User: The target is an HTH domain-containing protein from Haloarchaeobius, and the binder is a nanobody, numbered sequentially along the chain shown.
Target sequence: MAPTDSHPTDTRTAELWVRSHSPFGAAPERATVLDSLETLEEAGYFDDVAARLWGKRVGLSTMAARTEEGTEILDRVTDFRTWAERNDATIDQFFEKRMMDSQLVNESYLVQELPTLALAEYENGEVVHVAPCIIDGTLQTVEDRVATIEADAEGEIAQRELAPASVR
Starting binder sequence: DVQLVESGGGLVQPGGSLRLSCAASESIMTSVPLAWYRQGPGEQRELVAVISRKGGTGYADSVKGRFTISRDNAKNMVYLLMSNLRPEDTAVYYCNRFLQTPWGQGTQVTVSS

Modelled complex:
Amino acid sequence: MAPTDSHPTDTRTAELWVRSHSPFGAAPERATVLDSLETLEEAGYFDDVAARLWGKRVGLSTMAARTEEGTEILDRVTDFRTWAERNDATIDQFFEKRMMDSQLVNESYLVQELPTLALAEYENGEVVHVAPCIIDGTLQTVEDRVATIEADAEGEIAQRELAPASVR
Amino acid sequence: DVQLVESGGGLVQPGGSLRLSCAASESIMTSVPLAWYRQGPGEQRELVAVISRKGGTGYADSVKGRFTISRDNAKNMVYLLMSNLRPEDTAVYYCNRFLQTPWGQGTQVTVSS
Repeated sequence: MAPTDSHPTDTRTAELWVRSHSPFGAAPERATVLDSLETLEEAGYFDDVAARLWGKRVGLSTMAARTEEGTEILDRVTDFRTWAERNDATIDQFFEKRMMDSQLVNESYLVQELPTLALAEYENGEVVHVAPCIIDGTLQTVEDRVATIEADAEGEIAQRELAPASVR
Repeated sequence: DVQLVESGGGLVQPGGSLRLSCAASESIMTSVPLAWYRQGPGEQRELVAVISRKGGTGYADSVKGRFTISRDNAKNMVYLLMSNLRPEDTAVYYCNRFLQTPWGQGTQVTVSS
């Protein structure tokens, strides 16, 4: 659904998801993403910015094998896929499903793999963008998306300064 | 010229508590998010907690509800309060900038029955 001109009470939030296991400092440019998002929050572009941590994998096989945290993550990934489908974007190569084998129980099971870094943006609780993604054959990294957000925020701020505060 | 120094590790019983401390410079405390990491025997380093410049926090699922990261800007300190400790929490713990290298020497936490 294309957004309509909304009132100032619309809520815009961001979640930065970071894999808790290595490699943590392999890409120094990634280290500034959280600071950039918090600066946007200070400027009023986001109402809330949160850092969330996830593991490398979450099991898909049974509810008994999943924690509450794993269920929450899988619900997020479902929402991200829904966003991708609506927007002709692809996230599958960053959120692969894989079969794993357990030698201890001689069984195979399906897991959801999670990226090292992901950014989800919400408006009024609904996903409006996910990175990394591929749109029109072009990779958009989290860093690329943050740069786009910064440019949009600068334009939004400039437009507010040119318009009277009561302009609707 | 180490700018982040960890301390407060030790031997503790399962179910016990321990507070780790990280002494930082004023410039570090005011300019970047800070985090605690750990590395257990034969394991990869794990990001366990992050605290933003504004005091917002995030935790790994493995420690959520048991660990609390905090900061004291007047003392230039970051803390990790660890409660209900388990043997799998045994690791060298490191304080550093969020997603940055290099690491300091760390402080050893051993949880042993």
Everything discussed here, structures and binding effects alike, is computed; nothing has been measured. The first candidate is p.Gly58Ser, in CDR2 of the binder. Gly58 has no side chain and only grazes the target's Ala51 and Leu53. Would this mutation help or hurt the interaction with the target?

Reply: Help, and by a large margin, according to the prediction. Ser58 becomes part of the best design so far. Its side chain is modelled hydrogen-bonding to the target's backbone at Ala51 and Leu53. A likely reason is that the small hydroxyl satisfies polar backbone groups that glycine leaves unpaired. Nearby, the binder's Lys64 also no longer sits close to the target's Arg52, a neighbor of like charge.

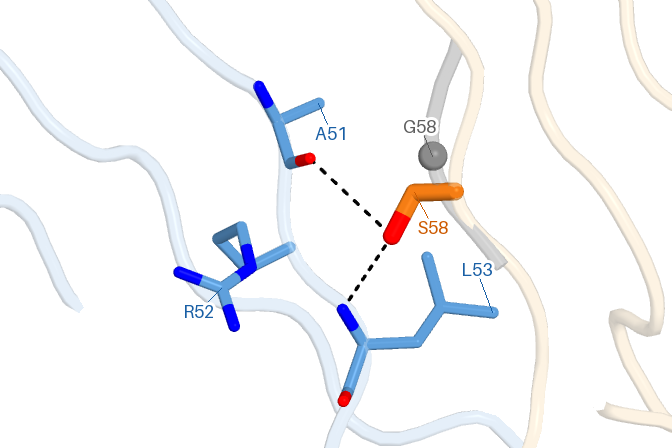
Close-up of p.Gly58Ser, with the old side chain gray, the new one orange, and the target's Ala51, Arg52 and Leu53 blue. Here and below, any dashes link polar atoms that lie close in one sampled model; the text goes by what most predictions agree on, which may be fewer bonds.

User: Next is CDR3. Gln100 lies at the edge of the contact, just brushing the target's Phe24 and Ala31. What consequence does p.Gln100His have for the binding of the binder to the target?

Reply: Binding is predicted to become weaker, so Gln100 stays. His100 does rest against Ala31, more firmly than glutamine did, but the binder's Leu47 loses its contact with the target's Val18. That loss may contribute, though the contacts alone don't clearly explain the result.

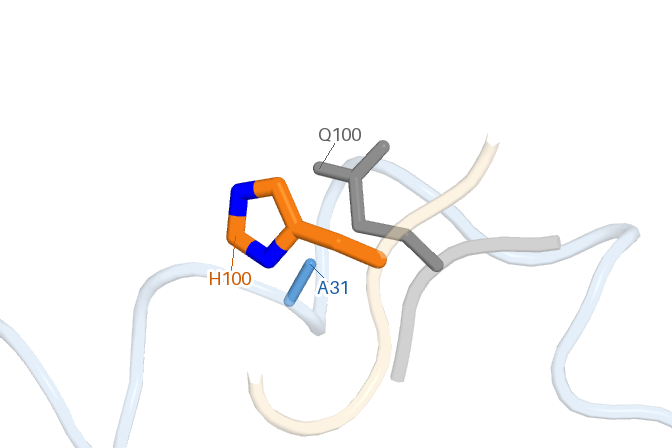
Close-up of p.Gln100His beside the target's Ala31.

User: The third candidate carries two mutations, p.Ser58Arg in CDR2 and p.Leu99Val in CDR3. Ser58 hydrogen-bonds to the backbone of Ala51 and Leu53, while Leu99 lies against the target's Val18, Phe24 and Arg30. Would this variant bind the target better or worse than the best design so far?

Reply: Much worse, by prediction, and neither mutation is kept. The model finds no reliable placement for this variant, so there are no new contacts to interpret. Arginine is far bulkier than serine, and valine is smaller than leucine; either change could be harmful, but the pair was tried together and the blame can't be divided.

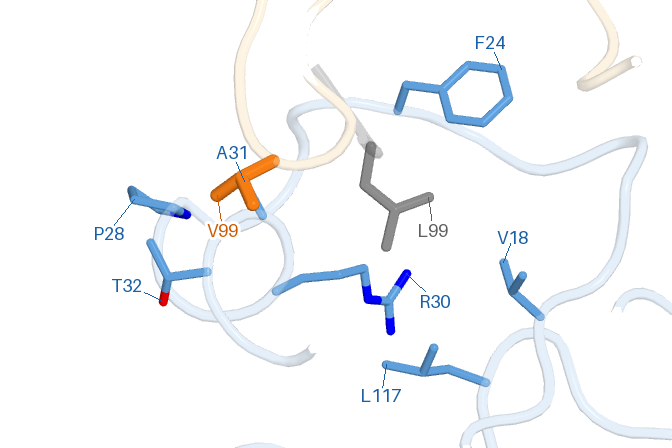
Close-up of p.Leu99Val, laid onto the earlier design's pose, near the target's Val18, Phe24, Pro28, Arg30, Ala31, Thr32 and Leu117.

User: Now p.Leu99Phe on its own, with Ser58 in place. Leu99 still covers Val18, Phe24 and Arg30. Does the mutation make the binder stick better to the target?

Reply: No, it is expected to make binding much worse, and Leu99 remains. Phe99 touches Val18, Ala27 and Arg30, and its backbone pairs with that of Ala27, but the contact with Phe24 is gone. Elsewhere, the binder's Pro33 loses Asp35, Leu47 loses Val18 and Ser52 loses its hydrogen bond to Glu38. The larger ring probably doesn't fit the space leucine fills without disturbing its neighbors.

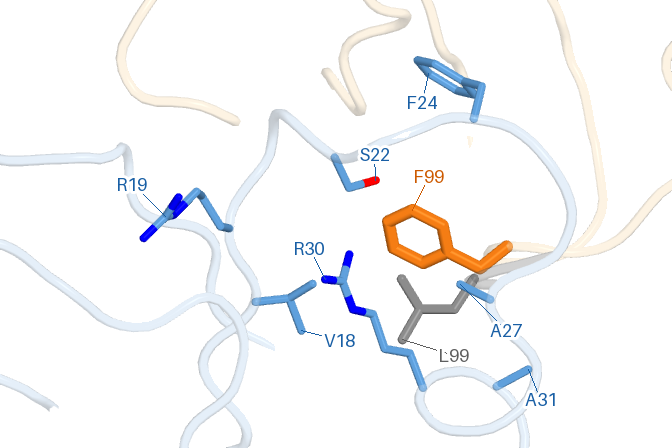
Close-up of p.Leu99Phe with the target's Val18, Arg19, Ser22, Phe24, Ala27, Arg30 and Ala31.

User: In CDR1, Ser31 sits at the margin, with only a slight approach to the target's Asp35. What is the expected affinity change for the p.Ser31Asn variant?

Reply: None to speak of, as far as the prediction can tell, and the best design so far keeps Ser31. Asn31 is just as distant from Asp35. Swapping one small polar residue for another probably matters little where neither truly engages the target.

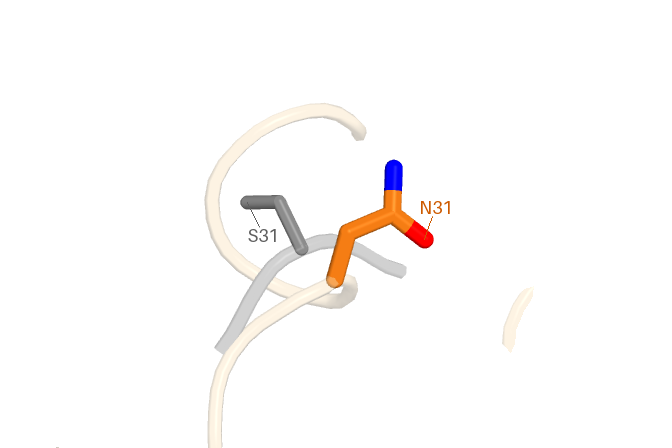
Close-up of p.Ser31Asn, where no target residue is close enough to be drawn.

User: Lys54, in CDR2, forms salt bridges with the target's Glu41 and Asp48 and a hydrogen bond to the backbone of Val49. Would p.Lys54His help or hurt?

Reply: Hurt, the prediction says, so Lys54 is retained. His54 manages only a glancing approach to Glu41, and both salt bridges and the backbone hydrogen bond disappear. Lysine is long and reliably positive, whereas histidine is shorter and mostly uncharged at neutral pH, which probably makes it a poorer partner for these acidic residues.

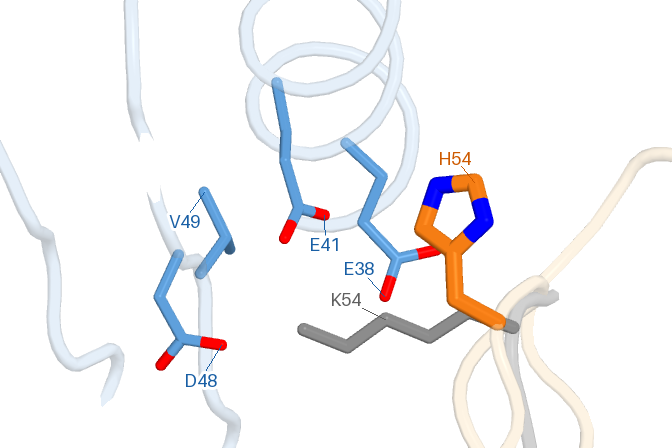
Close-up of p.Lys54His with the target's Glu38, Glu41, Asp48 and Val49.

User: Phe98, in CDR3, spreads its ring over the target's Leu16, Val18 and Leu34. What consequence does p.Phe98Leu have for binding?

Reply: Binding is predicted to become much weaker, and Phe98 stays. Leu98 reaches only Leu34, losing Leu16 and Val18. In this design, the smaller side chain presumably leaves part of the greasy surface uncovered.

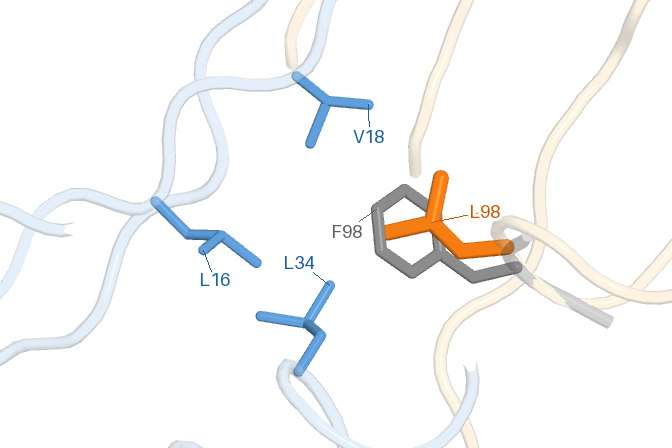
Close-up of p.Phe98Leu with the target's Leu16, Val18 and Leu34.

User: Pro33, in CDR1, leans on the target's Leu34 and Asp35. Would the p.Pro33Tyr variant bind better or worse than the best design so far?

Reply: Much worse, according to the model, so Pro33 is kept for now. Yet Tyr33 makes plenty of contacts: it covers Leu34, Glu38, Ala50 and Ala51, and its side chain hydrogen-bonds to the backbone of Val49 and Ala51. Against that, the binder's Arg53 loses its salt bridge with Asp35, and Ser52 its hydrogen bond to Glu38. The bulky ring may displace these neighbors, but the contacts don't fully account for so large a drop.

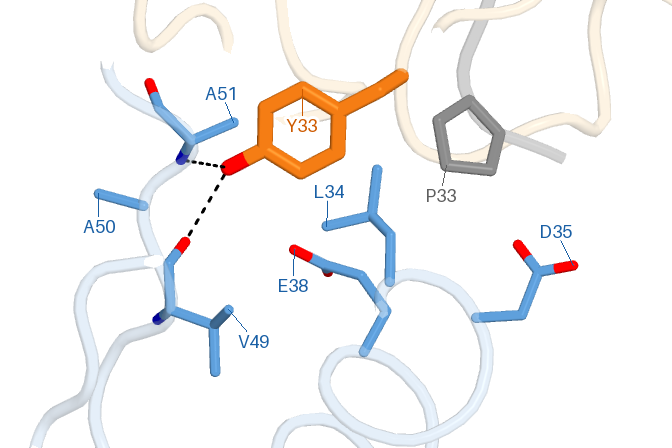
Close-up of p.Pro33Tyr with the target's Leu34, Asp35, Glu38, Val49, Ala50 and Ala51.

User: Staying at Pro33 and its contacts with Leu34 and Asp35, does p.Pro33Ile make the binder stick better?

Reply: Yes, binding is predicted to improve, and Ile33 joins Ser58 in the best design so far. Ile33 packs against Glu38 and Ala51, and its backbone hydrogen-bonds to Glu38. Proline has no backbone NH to offer, and isoleucine brings a flexible greasy side chain, so both features may help. The whole pose shifts, however, which makes a single cause hard to name: Ser52, for example, trades its bond with Glu38 for one to the backbone of Ala51.

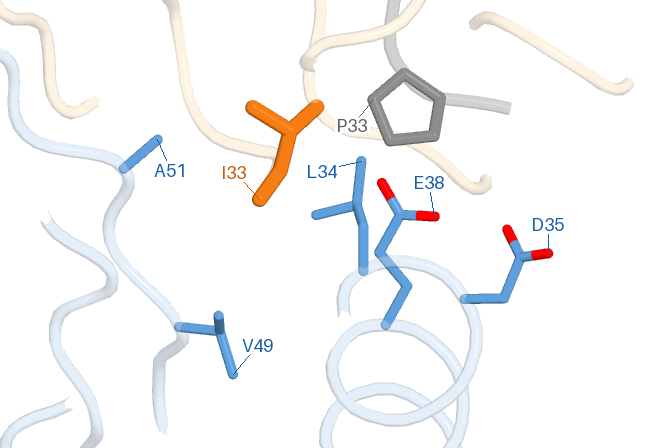
Close-up of p.Pro33Ile with the target's Leu34, Asp35, Glu38, Val49 and Ala51.

User: With Ile33 now touching Glu38 and Ala51, what is the expected affinity change for p.Ile33Leu?

Reply: Essentially none is predicted, and Ile33 is retained. Leu33 settles on Leu34, Val49, Ala50 and Ala51, while the neighboring Val32 takes over the backbone hydrogen bond to Glu38. The two residues are isomers of similar greasiness, which probably explains why the exchange costs so little.

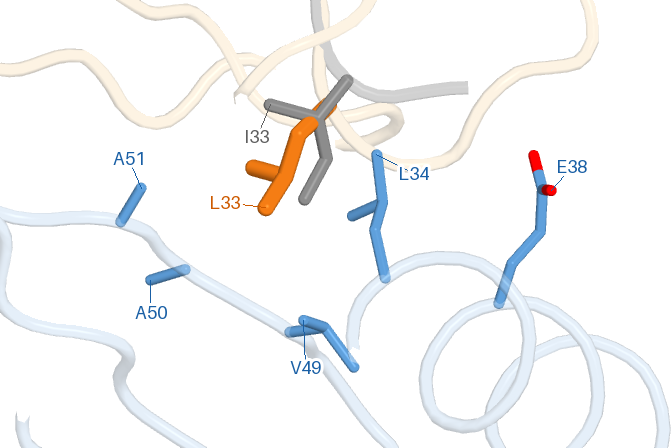
Close-up of p.Ile33Leu with the target's Leu34, Glu38, Val49, Ala50 and Ala51.

User: Back to CDR2. Ser58 now packs against the target's Arg52 and hydrogen-bonds to the backbone of Leu53. Would p.Ser58Leu help or hurt?

Reply: Hurt, and severely, by prediction; Ser58 stays. The variant has no trustworthy modelled pose, so its contacts can't be read. Leucine can't make serine's side-chain hydrogen bond and is larger, and either difference could be to blame.

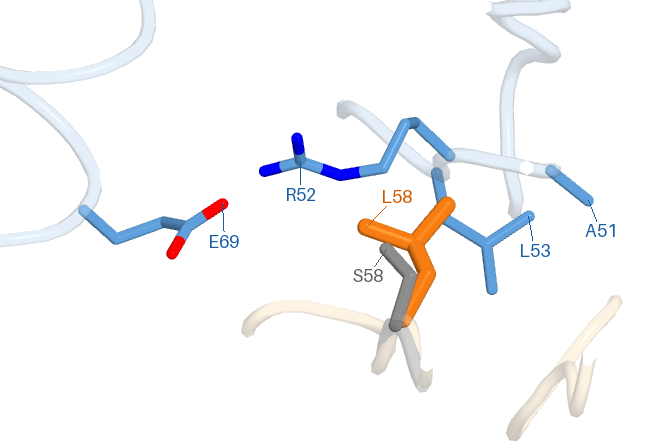
Close-up of p.Ser58Leu, laid onto the earlier design's pose, with the target's Ala51, Arg52, Leu53 and Glu69.

User: The next candidate pairs p.Phe98Leu with p.Gln100His, both in CDR3. In the current pose Phe98 covers Val18, Leu34, Ala51 and Leu53, while Gln100 only skims Gly25, Ala31 and Asp35. What consequence does the pair have for binding?

Reply: Binding is predicted to become stronger, so Leu98 and His100 join Ile33 and Ser58 in the best design so far. Leu98 keeps only Leu34, but His100 packs on Ala31 and hydrogen-bonds to Asp35. The binder's Tyr37 also regains Phe24, and Leu47 regains Val18. Each mutation was predicted to be harmful alone when position 33 was still proline. The gain may therefore depend on the pairing, on Ile33 or on both; no candidate separates these.

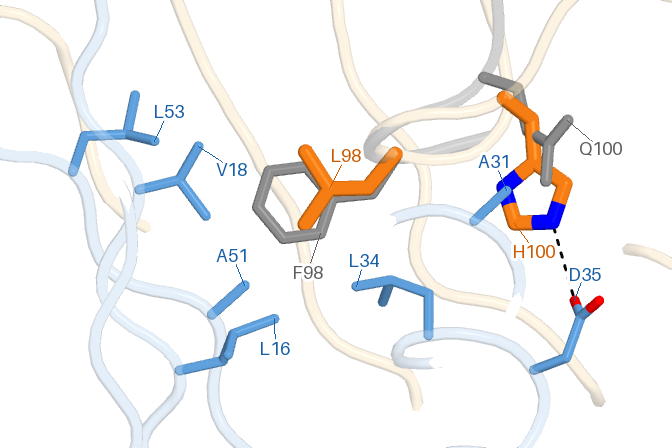
Close-up of p.Phe98Leu and p.Gln100His with the target's Leu16, Val18, Ala31, Leu34, Asp35, Ala51 and Leu53.

User: Leu98 now rests on Leu34 alone. Would the p.Leu98Thr variant bind better or worse than the best design so far?

Reply: Worse, the prediction suggests, and Leu98 remains. Thr98 still touches Leu34, but Leu47 loses Val18 and Ser52 loses its hydrogen bond to the backbone of Ala51. Threonine is smaller and more polar, so it is probably a weaker partner for a greasy leucine.

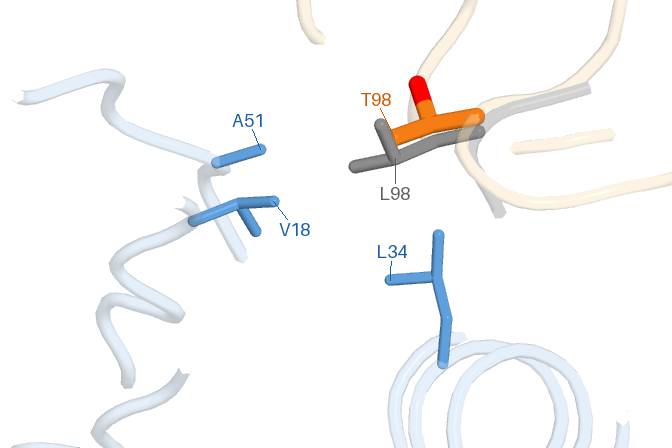
Close-up of p.Leu98Thr with the target's Val18, Leu34 and Ala51.

User: With Leu98 and His100 in place, p.Ser58Leu can be asked about in a new setting. Ser58 still packs on Arg52 and bonds to the backbone of Leu53. Does the mutation improve binding here?

Reply: No, it is predicted to make binding much worse in this setting too, and Ser58 is kept. Once more the model offers no dependable pose. The altered CDR3 doesn't make leucine acceptable, which fits the idea that this spot needs something small and polar.

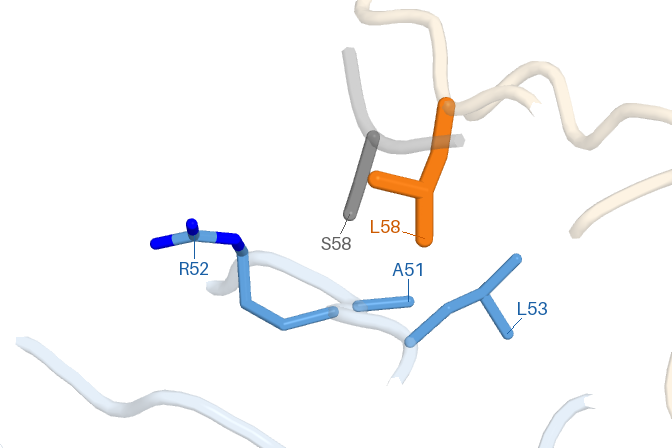
Close-up of p.Ser58Leu with the target's Ala51, Arg52 and Leu53.

User: Leu99 currently packs against Val18, Phe24, Arg30 and Leu34. What is the expected affinity change for p.Leu99Gln?

Reply: A decrease, by prediction, so Leu99 stays. Gln99 gains a hydrogen bond to Asp35 and still touches Leu34, but it gives up Val18, Phe24 and Arg30. Tyr37 and Leu47 lose their contacts with Phe24 as well. One polar bond probably doesn't repay the loss of so much greasy contact.

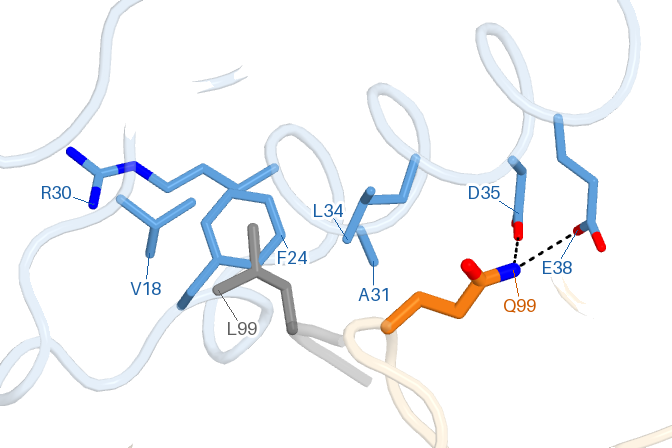
Close-up of p.Leu99Gln with the target's Val18, Phe24, Arg30, Ala31, Leu34, Asp35 and Glu38.

User: One more at Ser58, which keeps its contact with Arg52 and its bond to the backbone of Leu53. Would p.Ser58Met help or hurt?

Reply: Hurt, with a large predicted loss, and Ser58 stays. This variant also lacks a reliable pose. Methionine is long and can't replace serine's hydrogen bond, a plausible reason for the loss.

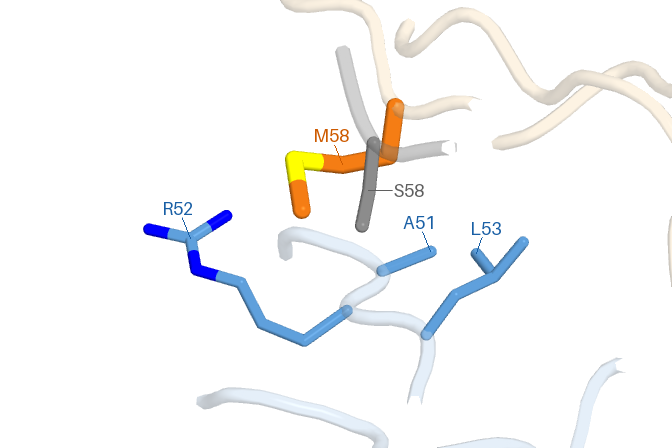
Close-up of p.Ser58Met with the target's Ala51, Arg52 and Leu53.

User: Which design stands as the overall best?

Reply: The one carrying p.Gly58Ser, p.Pro33Ile, p.Phe98Leu and p.Gln100His. It is predicted to bind much more strongly than the starting design, with a confidently modelled interface.
Final binder sequence: DVQLVESGGGLVQPGGSLRLSCAASESIMTSVILAWYRQGPGEQRELVAVISRKGGTSYADSVKGRFTISRDNAKNMVYLLMSNLRPEDTAVYYCNRLLHTPWGQGTQVTVSS

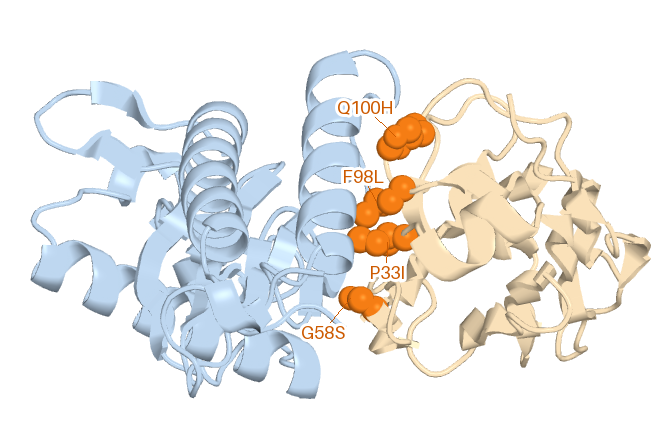
The whole final complex, with the target pale blue, the binder pale orange, and the side chains that differ from the start shown as orange spheres.

User: So what does this target want from a binder?

Reply: The predictions favor a greasy center with positive charge beside it. Leu99 anchors the center against Val18, Phe24, Arg30 and Leu34 of the target; phenylalanine and glutamine both look worse there, and valine was tried only alongside Arg58. Position 33 suits a mid-sized aliphatic residue, with isoleucine and leucine about equal and tyrosine a poor choice.

Position 58 calls for a small side chain that can hydrogen-bond to the target's backbone around Ala51 and Leu53. Serine beats glycine, while leucine and methionine are best avoided; arginine also appears in a failed pair, though it was never tested alone.

The target's acidic residues, Asp35, Glu38, Glu41 and Glu42, reward positive charge. In the final model Arg53 pairs with Glu41, and Arg97 with Asp35 and Glu38. Lys54 is worth keeping over histidine, even though its modelled partners shift between poses.

Positions 98 and 100 are best judged together. Leucine and histidine look good as a pair beside Ile33, but each looked harmful alone beside Pro33, and threonine at 98 is worse than leucine. Position 31, at the margin, seems indifferent to serine or asparagine. Finally, more contacts don't guarantee a better prediction, as Tyr33 shows: a new side chain also has to leave its neighbors' contacts intact.